The binder covers a mixed surface on a thioredoxin from Eubacteriales: loops bearing acidic side chains and a tryptophan, bordered by helices that contribute hydrophobic and basic groups. The structures and verdicts here all come from computation, and none has been measured.

Target sequence: MIVQQLFESGMSFEVFAPNDHDVNMEKLLKIYEQIQLDEEFINKIKFIHKNIYILVFAELWCPDCIINLPAIKKISEVNPNITFRILPRDGYEQYMEPYKIGGKPKIPTCVIFNDKFEEIGAFIEYPKILRDIVNKGNQVEVIVAKRKYHKGEYVVDTIKEIFDLIMKAI

Starting binder: SDLDRFTLAELRRALRYYLRARRRMRRYLEEFEEDAAEDENVDPEEYAEQAENMRRYFRSVYRRIYRLRRELRRRAA

Computed backbone of the complex, before any changes:
């Protein structure tokens, strides 16, 4: 399947995640509304002039998706040149083979494409700041970090990682 | 209303997604439980909250399917 056709077959955020006051949607929106970006960073995002396409593999039942989708939504709203579409994991796992961790298709998986639909990077599951702590093996530190993560305290880190992936390629 | 702004293609994609979610609810819960059983650092409070939120989501799937089907029938009339 041609990558552009796959991207175009995805759902918009509003189709994928209707705001119907479900508890998970309320959490997603609360995390989104808590995002604070300083003006310097906002201006850096706005300065991206090329079209960027983000294909997101996600499921609404997945807590990591609820936490990190606000980051994708926010960066695309700051700069309309950055757009995204969402495909479920189920039925699309063949397209996730290069991004598997431990043989498993982790979600969210956000694959980033330039304006020619060439892959320039991927964000998988959760941000590096959390992954580094999880890999330490200290149980108390991991539990504390996971609690912060689930409150949305690392969502700006997800935005920064996506921004860095884009800037590395341009 | 909120569904009026979507195309027929968008509504059908959403319906397919939620119909699959309805068929797979039990498997998704099993995966969640299996993943937690393999995690050396499970926070019991976090696990309980995520389990409850997943069950709430699956209850909402029925409402979403009903609303999508009703809108699709309305447009076919």
């Amino acid at each position: 399947m041609i990558v552009q056709q796959l991207f175009e077959s995805g759902m918009s955020f509003e189709v994928f995640a209707p705001n119907d006051h479900d508890v998970n949607m309320e959490k997603l929106l609360k995390i989104y509304e808590q995002i604070q970006l300083d003006e310097e960073f906002i201006n850096k995002i706005k300065f991206i002039h090329k079209n960027i396409y983000i294909l997101v593999f996600a499921e609404l039942w997945c807590p990591d998706c609820i936490i990190n989708l606000p980051a994708i939504k926010k960066i695309s709203e700051v700069n309309p040149n950055i757009t995204f579409r969402i495909l479920p994991r189920d039925g699309y796992e063949q397209y996730m083979e290069p991004y598997k961790i431990g043989g498993k298709p982790k979600i969210p998986t956000c694959v980033i494409f330039n304006d020619k639909f060439e892959e320039i990077g991927a964000f998988i599951e959760y941000p590096k700041i959390l992954r580094d702590i999880v890999n330490k093996g200290n149980q108390v530190e991991v539990i504390v970090a996971k609690r912060k993560y689930h409150k949305g305290e690392y969502v700006v880190d997800t935005i920064k990682e996506i921004f860095d992936l884009i800037m590395k390629a341009i | 209303s909120d569904l009026d702004r979507f195309t027929l293609a968008e509504l059908r994609r959403a319906l397919r997604y939620y119909l699959r979610a309805r068929r797979r609810m039990r498997r998704y819960l099993e995966e969640f439980e299996e993943d937690a059983a393999e995690d050396e650092n499970v926070d019991p409070e976090e696990y309980a909250e995520q389990a409850e939120n997943m069950r709430r989501y699956f209850r909402s799937v029925y409402r979403r399917i009903y609303r999508l089907r009703r809108e699709l029938r309305r447009r076919a009339a």

The binder has 77 residues, forming two helices joined by a loop. Each round mutates the reference, meaning the best design so far. Mutations always belong to the binder, and target residues are identified as such.

Problem: What does Arg20→Asn/Arg24→Asn/Asp43→Trp/Arg56→Val do to the starting design?

Solution: It is predicted to be deleterious. Both new helix 1 asparagines hydrogen-bond to target Asp90, but position 24 gives up its salt bridge there. In the loop, Trp43 still touches target Ile143 but cannot pair with target Arg147. Val56 shifts from target Val23 to its neighbors. Lost charge pairs may matter, although new ones form elsewhere.

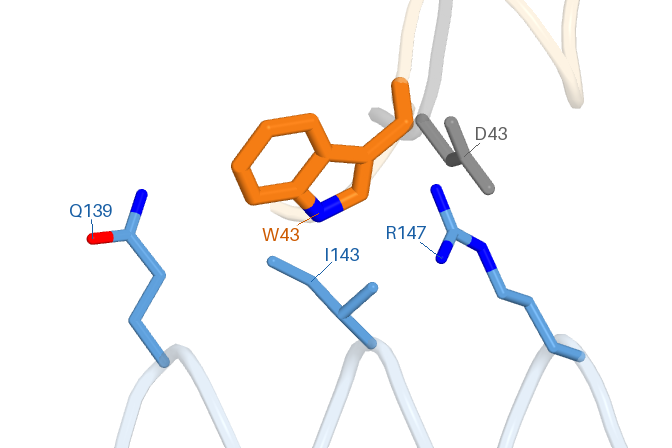
Asp43→Trp near target Ile143 and Arg147, with the old side chain gray, the new one orange and target residues blue. The close-ups each come from a single predicted structure, whose polar contacts are dashed; the text follows the consensus of the predictions, so the two can differ.

Problem: How does Tyr28→Thr/Asp35→Asn/Gln50→His/Arg64→Gln fare?

Solution: It underperforms in silico. Neutralizing positions 35 and 64, one on each helix, removes salt bridges to target Lys104 and Asp20, respectively. Thr28 no longer reaches target Asp90, and His50 touches target His150 without the former hydrogen bond. The shared theme is lost polar contact.

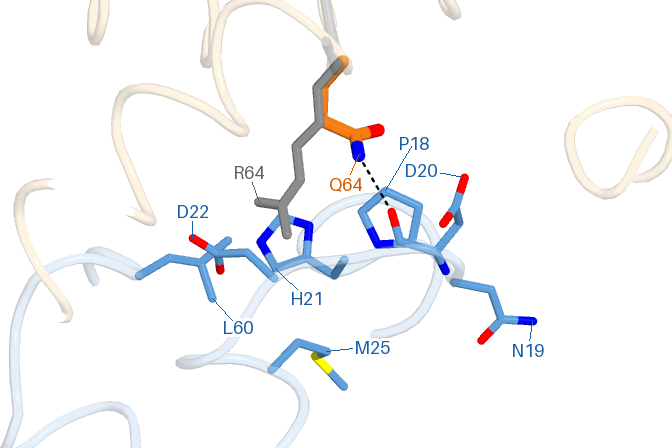
Arg64→Gln beside target Pro18, Asp20 and His21.

Problem: What follows from Glu10→Phe/Arg24→His/Glu49→Asp/Arg63→Glu?

Solution: It is expected to hurt badly. Phe10 keeps helix 1 against target Val15, but nearby contacts with target Met11, Glu14 and Phe16 disappear. His24 and Glu63 lose salt bridges to target Asp90 and Asp20, respectively, and Glu63 brings negative charge toward an acidic loop. Position 49 stays off the interface.

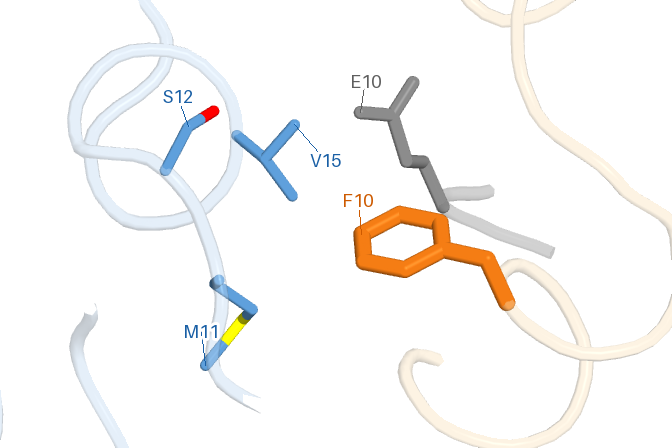
Glu10→Phe near target Met11, Ser12 and Val15.

Problem: And Glu10→Met/Met54→Glu?

Solution: The pair is predicted to be deleterious. Met10 still meets target Val15, and Glu54 in helix 2 still meets target Trp61, so the contacts alone give no explanation. A carboxylate may suit the indole ring less well than methionine does.

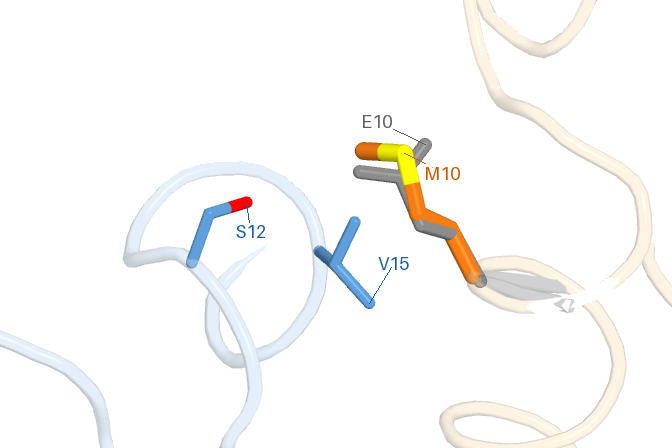
Glu10→Met beside target Ser12 and Val15.

Problem: What happens with Glu10→Tyr/Glu31→Arg in helix 1?

Solution: The design underperforms by a wide margin in silico. Arg31 trades a salt bridge with target Arg89 for like-charge proximity, though it pairs with target Glu93. Tyr10 retains target Val15, while binder Arg13 loses target Met11, as it did with Phe10. An aromatic ring here may unsettle its neighbors.

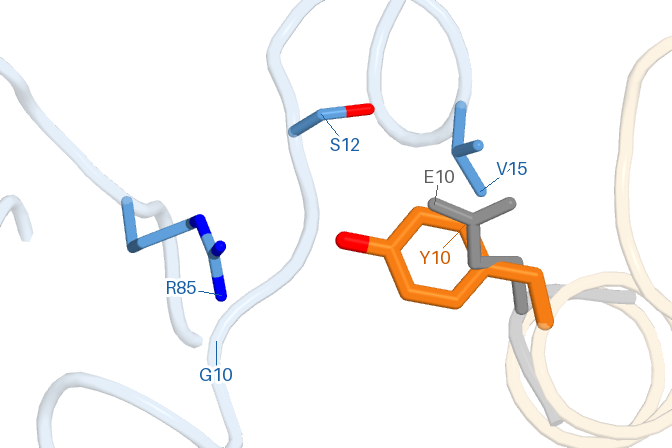
Glu10→Tyr near target Ser12, Val15 and Arg85.

Problem: How does Arg24→Lys/Asn53→Asp/Arg56→Leu/Tyr57→His compare?

Solution: It is predicted to be neutral, so the reference stands. Lys24 preserves the salt bridge to target Asp90. In helix 2, Leu56 stays against target Val23, Asp53 pairs with target Lys27, and His57 hydrogen-bonds to target Asp22. Why these additions bring no net gain is unclear.

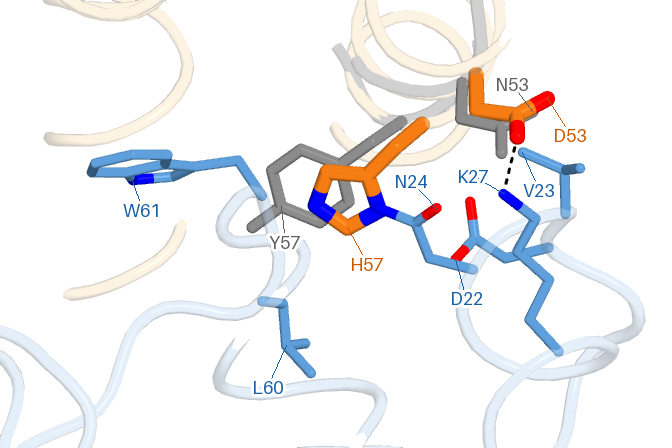
Tyr57→His and Asn53→Asp near target Asp22, Lys27 and Trp61.

Problem: What is the effect of Tyr17→Phe/Glu46→Val?

Solution: It is expected to hurt. In helix 1, Phe17 still nestles against target Met11, Phe16 and Pro88, but without a hydroxyl it loses hydrogen bonds to target Glu59 and the Leu60 backbone. Val46 in helix 2 likewise cannot hydrogen-bond to target His150. Neither change is isolated.

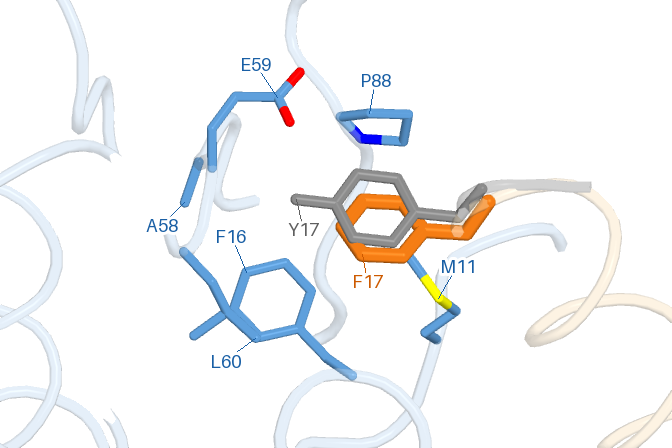
Tyr17→Phe among target Met11, Phe16, Glu59 and Pro88.

Problem: Does Arg13→Gln/Tyr47→Phe/Gln50→His/Arg56→Leu shift the balance?

Solution: No, the set is predicted to be neutral. Gln13 in helix 1 removes a positive charge near target Arg85 and hydrogen-bonds to the target's Ser9 backbone. His50 loses the hydrogen bond to target His150, Leu56 retains target Val23, and Phe47 remains uninvolved. Gains and losses may cancel.

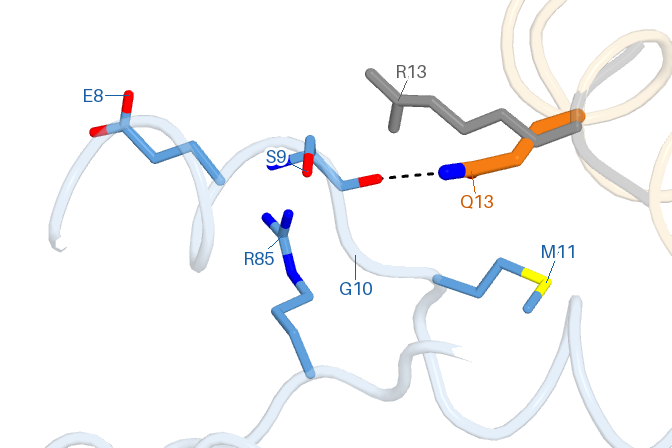
Arg13→Gln near target Ser9, Met11 and Arg85.

Problem: Where does Tyr17→Met/Glu31→Lys/Glu40→Leu/Glu49→Gln land?

Solution: It comes out about level in silico. Met17 keeps tyrosine's hydrophobic partners without its hydrogen bonds, and Lys31 abandons the salt bridge to target Arg89. Leu40 and Gln49 make no lasting contact. Target Lys146 switches from binder Asp39 to Glu46. Neither the hydroxyl at 17 nor the acid at 31 appears indispensable.

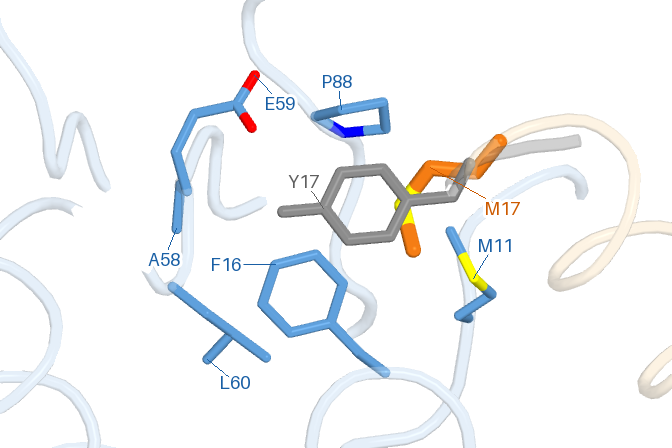
Tyr17→Met among target Met11, Phe16 and Pro88.

Problem: What about Arg5→Lys/Glu31→Lys/Asn41→Ile/Gln50→Ile?

Solution: This combination is predicted to be deleterious. Lys5 leaves target Glu14, and Ile41 in the loop leaves target Gln139 and Val142. Lys31 sits near the like-charged target Lys104. Ile50 gains target Trp61 but forfeits His150. The losses may simply add up.

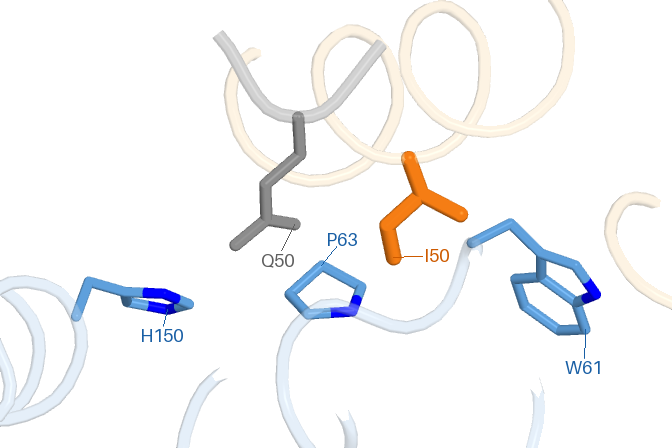
Gln50→Ile near target Trp61, Pro63 and His150.

Problem: How does Ala21→Val/Tyr57→His, one mutation per helix, perform?

Solution: It outperforms in silico, and both mutations enter the reference. His57 keeps tyrosine's contacts with target Leu60 and Trp61, adds Asn24 and hydrogen-bonds to Asp22. Its compact polar ring plausibly suits this border between hydrophobic and acidic surface. Val21 only grazes target Glu59 and Trp61. His57 also appeared in a neutral round, so it cannot take sole credit.

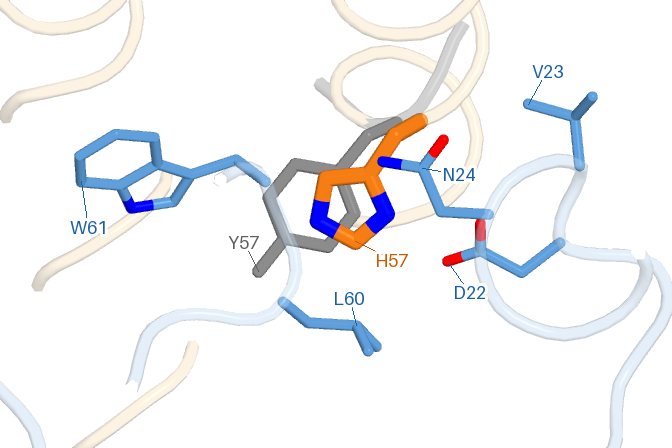
Tyr57→His among target Asp22, Asn24, Leu60 and Trp61.

Problem: What does Arg5→Val/Arg24→Asn/Tyr28→Thr/Ser60→Thr do to this reference?

Solution: It is predicted to be neutral. Positions 24 and 28 lose their salt bridge and hydrogen bond to target Asp90, though Thr28 still touches target Trp61. Thr60 meets target Asp22 without serine's hydrogen bond, and Val5 drops a marginal contact. Those Asp90 interactions seem dispensable in this background.

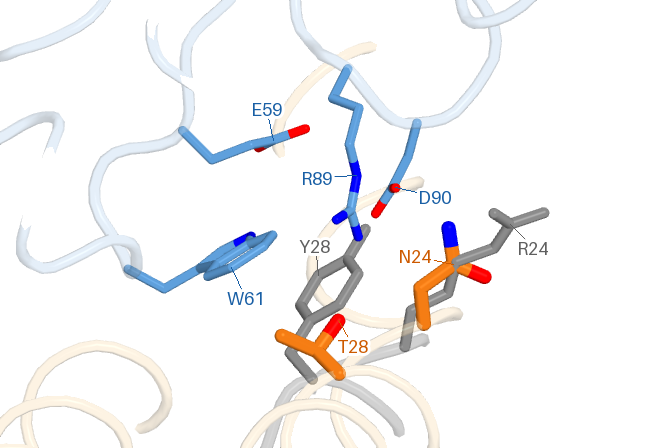
Tyr28→Thr and Arg24→Asn near target Trp61 and Asp90.

Problem: What comes of Ser60→Ala/Tyr66→Ala in helix 2?

Solution: The pair is expected neither to help nor to hurt. Ala60 rests against target Asp22 without a hydrogen bond, again suggesting that this bond contributes little. Position 66 is off the interface before and after.

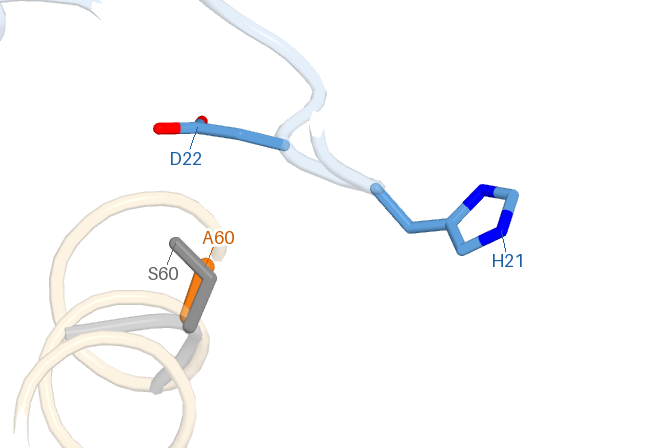
Ser60→Ala beside target His21 and Asp22.

Problem: How about Glu10→Asp/Tyr28→Phe/Glu46→Tyr/Arg56→His?

Solution: It roughly matches the reference in silico. Asp10 keeps a small acid beside target Val15, and His56 retains target Val23. Phe28 still covers target Trp61 but cannot hydrogen-bond to target Asp90, which gains a salt bridge from binder Arg20, perhaps compensating. Tyr46 touches target His150 without a hydrogen bond.

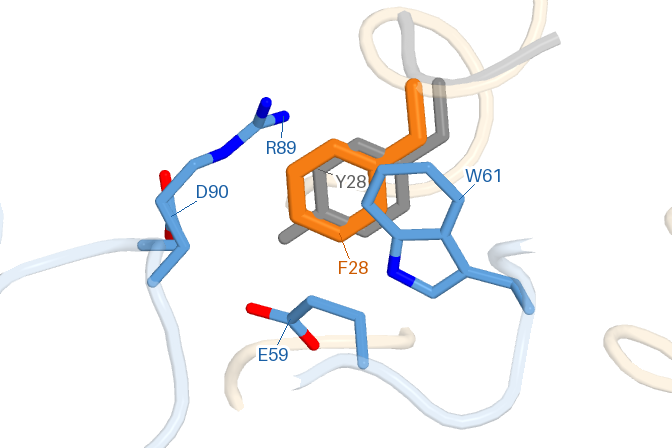
Tyr28→Phe near target Trp61 and Asp90.

Problem: What results from Arg13→Pro/Arg20→Tyr/Asn41→Gln/Arg67→Gln?

Solution: The set is expected to hurt. Pro13 loses the hydrogen bond to the target's Ser9 backbone and may distort helix 1. Tyr20 loses one to the target's Asp90 backbone, and Gln67 cannot form the salt bridge to target Asp20. Gln41 adds hydrogen bonds with target Val134 and Lys146, apparently not enough to compensate.

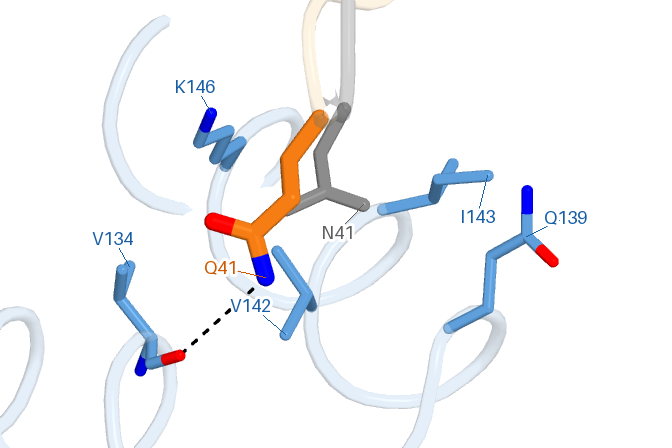
Asn41→Gln near target Val134, Val142 and Lys146.

Problem: What does Tyr18→Ile/Arg67→Pro change?

Solution: Its predicted effect is neutral. Ile18 in helix 1 gives up the hydrogen bond to the target's Phe16 backbone, and Pro67 in helix 2 drops the salt bridge to target Asp20. Both contacts seem expendable here, and binder Tyr17 regains its bond to the target's Leu60 backbone.

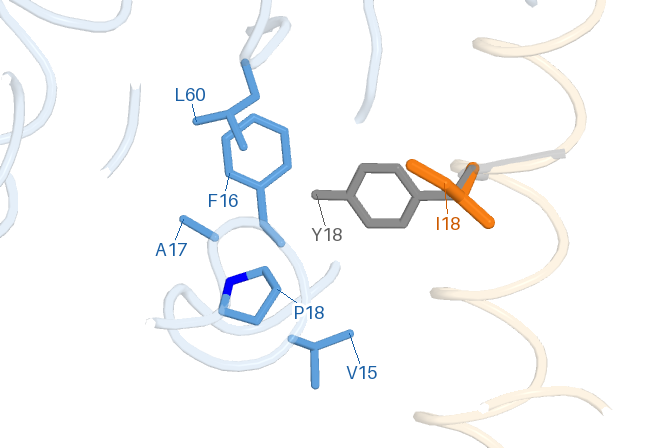
Tyr18→Ile near target Phe16, Pro18 and Leu60.

Problem: How does Leu3→Ile/Arg13→Gln/Arg27→His/Asn53→Asp fare?

Solution: It is predicted to be beneficial, and all four mutations are kept. Gln13 hydrogen-bonds to the target backbone at both Ser9 and Gly10, while Asp53 adds a salt bridge to target Lys27. Ile3 brushes target Pro18, and neighboring binder Asp2 now engages target Asn19. His27 makes no lasting contact. Gln13 and Asp53 each featured in neutral rounds, so the gain may depend on context.

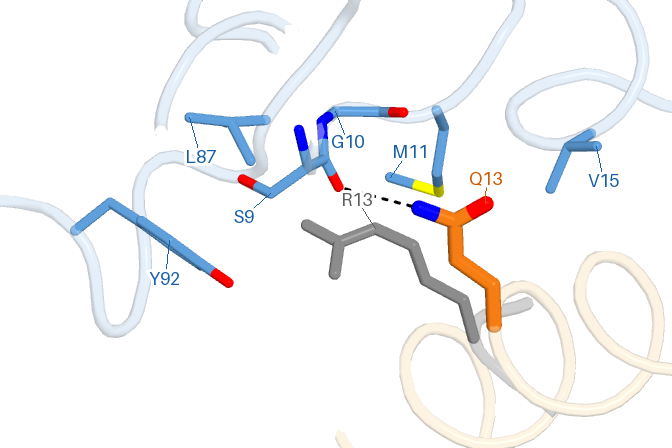
Arg13→Gln beside target Ser9, Gly10 and Met11.

Problem: What is the effect of Arg24→Tyr/Glu46→Thr?

Solution: It is predicted to be neutral, leaving the reference unchanged. Tyr24 only skims target Asp90, losing the salt bridge. Thr46 still touches target His150 but loses that hydrogen bond and its contact with target Arg147. Both positions appear fairly tolerant.

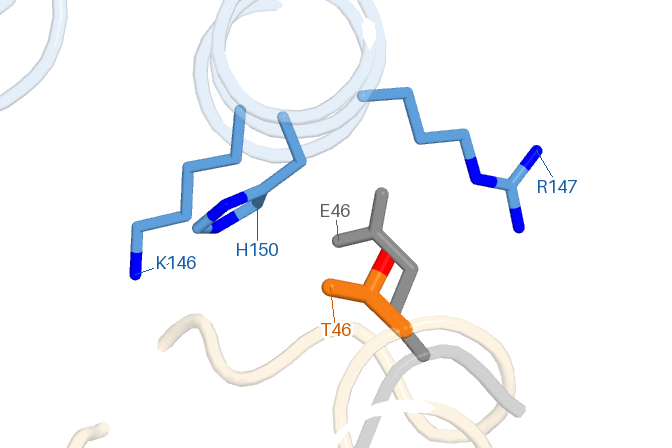
Glu46→Thr near target Arg147 and His150.

The best design overall carries Leu3→Ile/Arg13→Gln/Ala21→Val/Arg27→His/Asn53→Asp/Tyr57→His. It outperforms the start in silico, and its interface is modelled with confidence.

Final binder: SDIDRFTLAELRQALRYYLRVRRRMRHYLEEFEEDAAEDENVDPEEYAEQAEDMRRHFRSVYRRIYRLRRELRRRAA

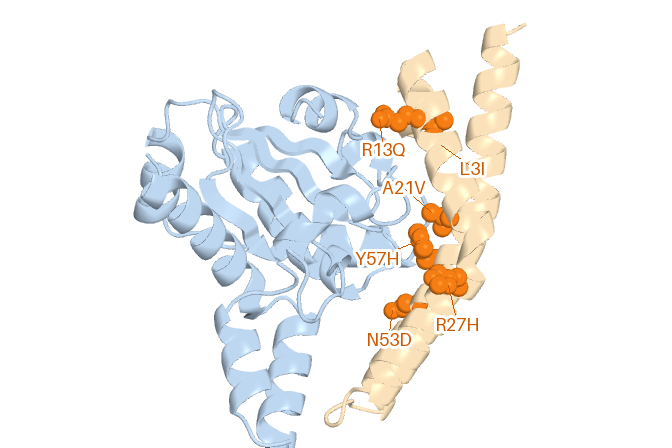
The final complex, with the target pale blue, the binder pale orange and side chains that differ from the start as orange spheres.

For this target, the predictions favor hydrophobic contact framed by well-matched polar groups. Binder Tyr28, Met54, His57 and Phe58 gather around target Trp61, while position 17 supplies a large hydrophobic side chain against target Met11, Phe16 and Pro88. Around these, the best design places histidine at 57 for target Asp22, aspartate at 53 for target Lys27, glutamine at 13 for the target backbone and valine at 21, although each was tested only alongside other mutations.

The predictions also favor keeping an acid at binder position 10, Asp43 opposite target Arg147, Arg20 by target Asp90 and Arg64 by target Asp20 and Asp22. Positions 24, 46, 56 and 60 allow more freedom. The choices to avoid, all seen in combinations that underperformed, are aromatic rings or methionine at 10, proline at 13, arginine at 31, and glutamate at 54 or 63.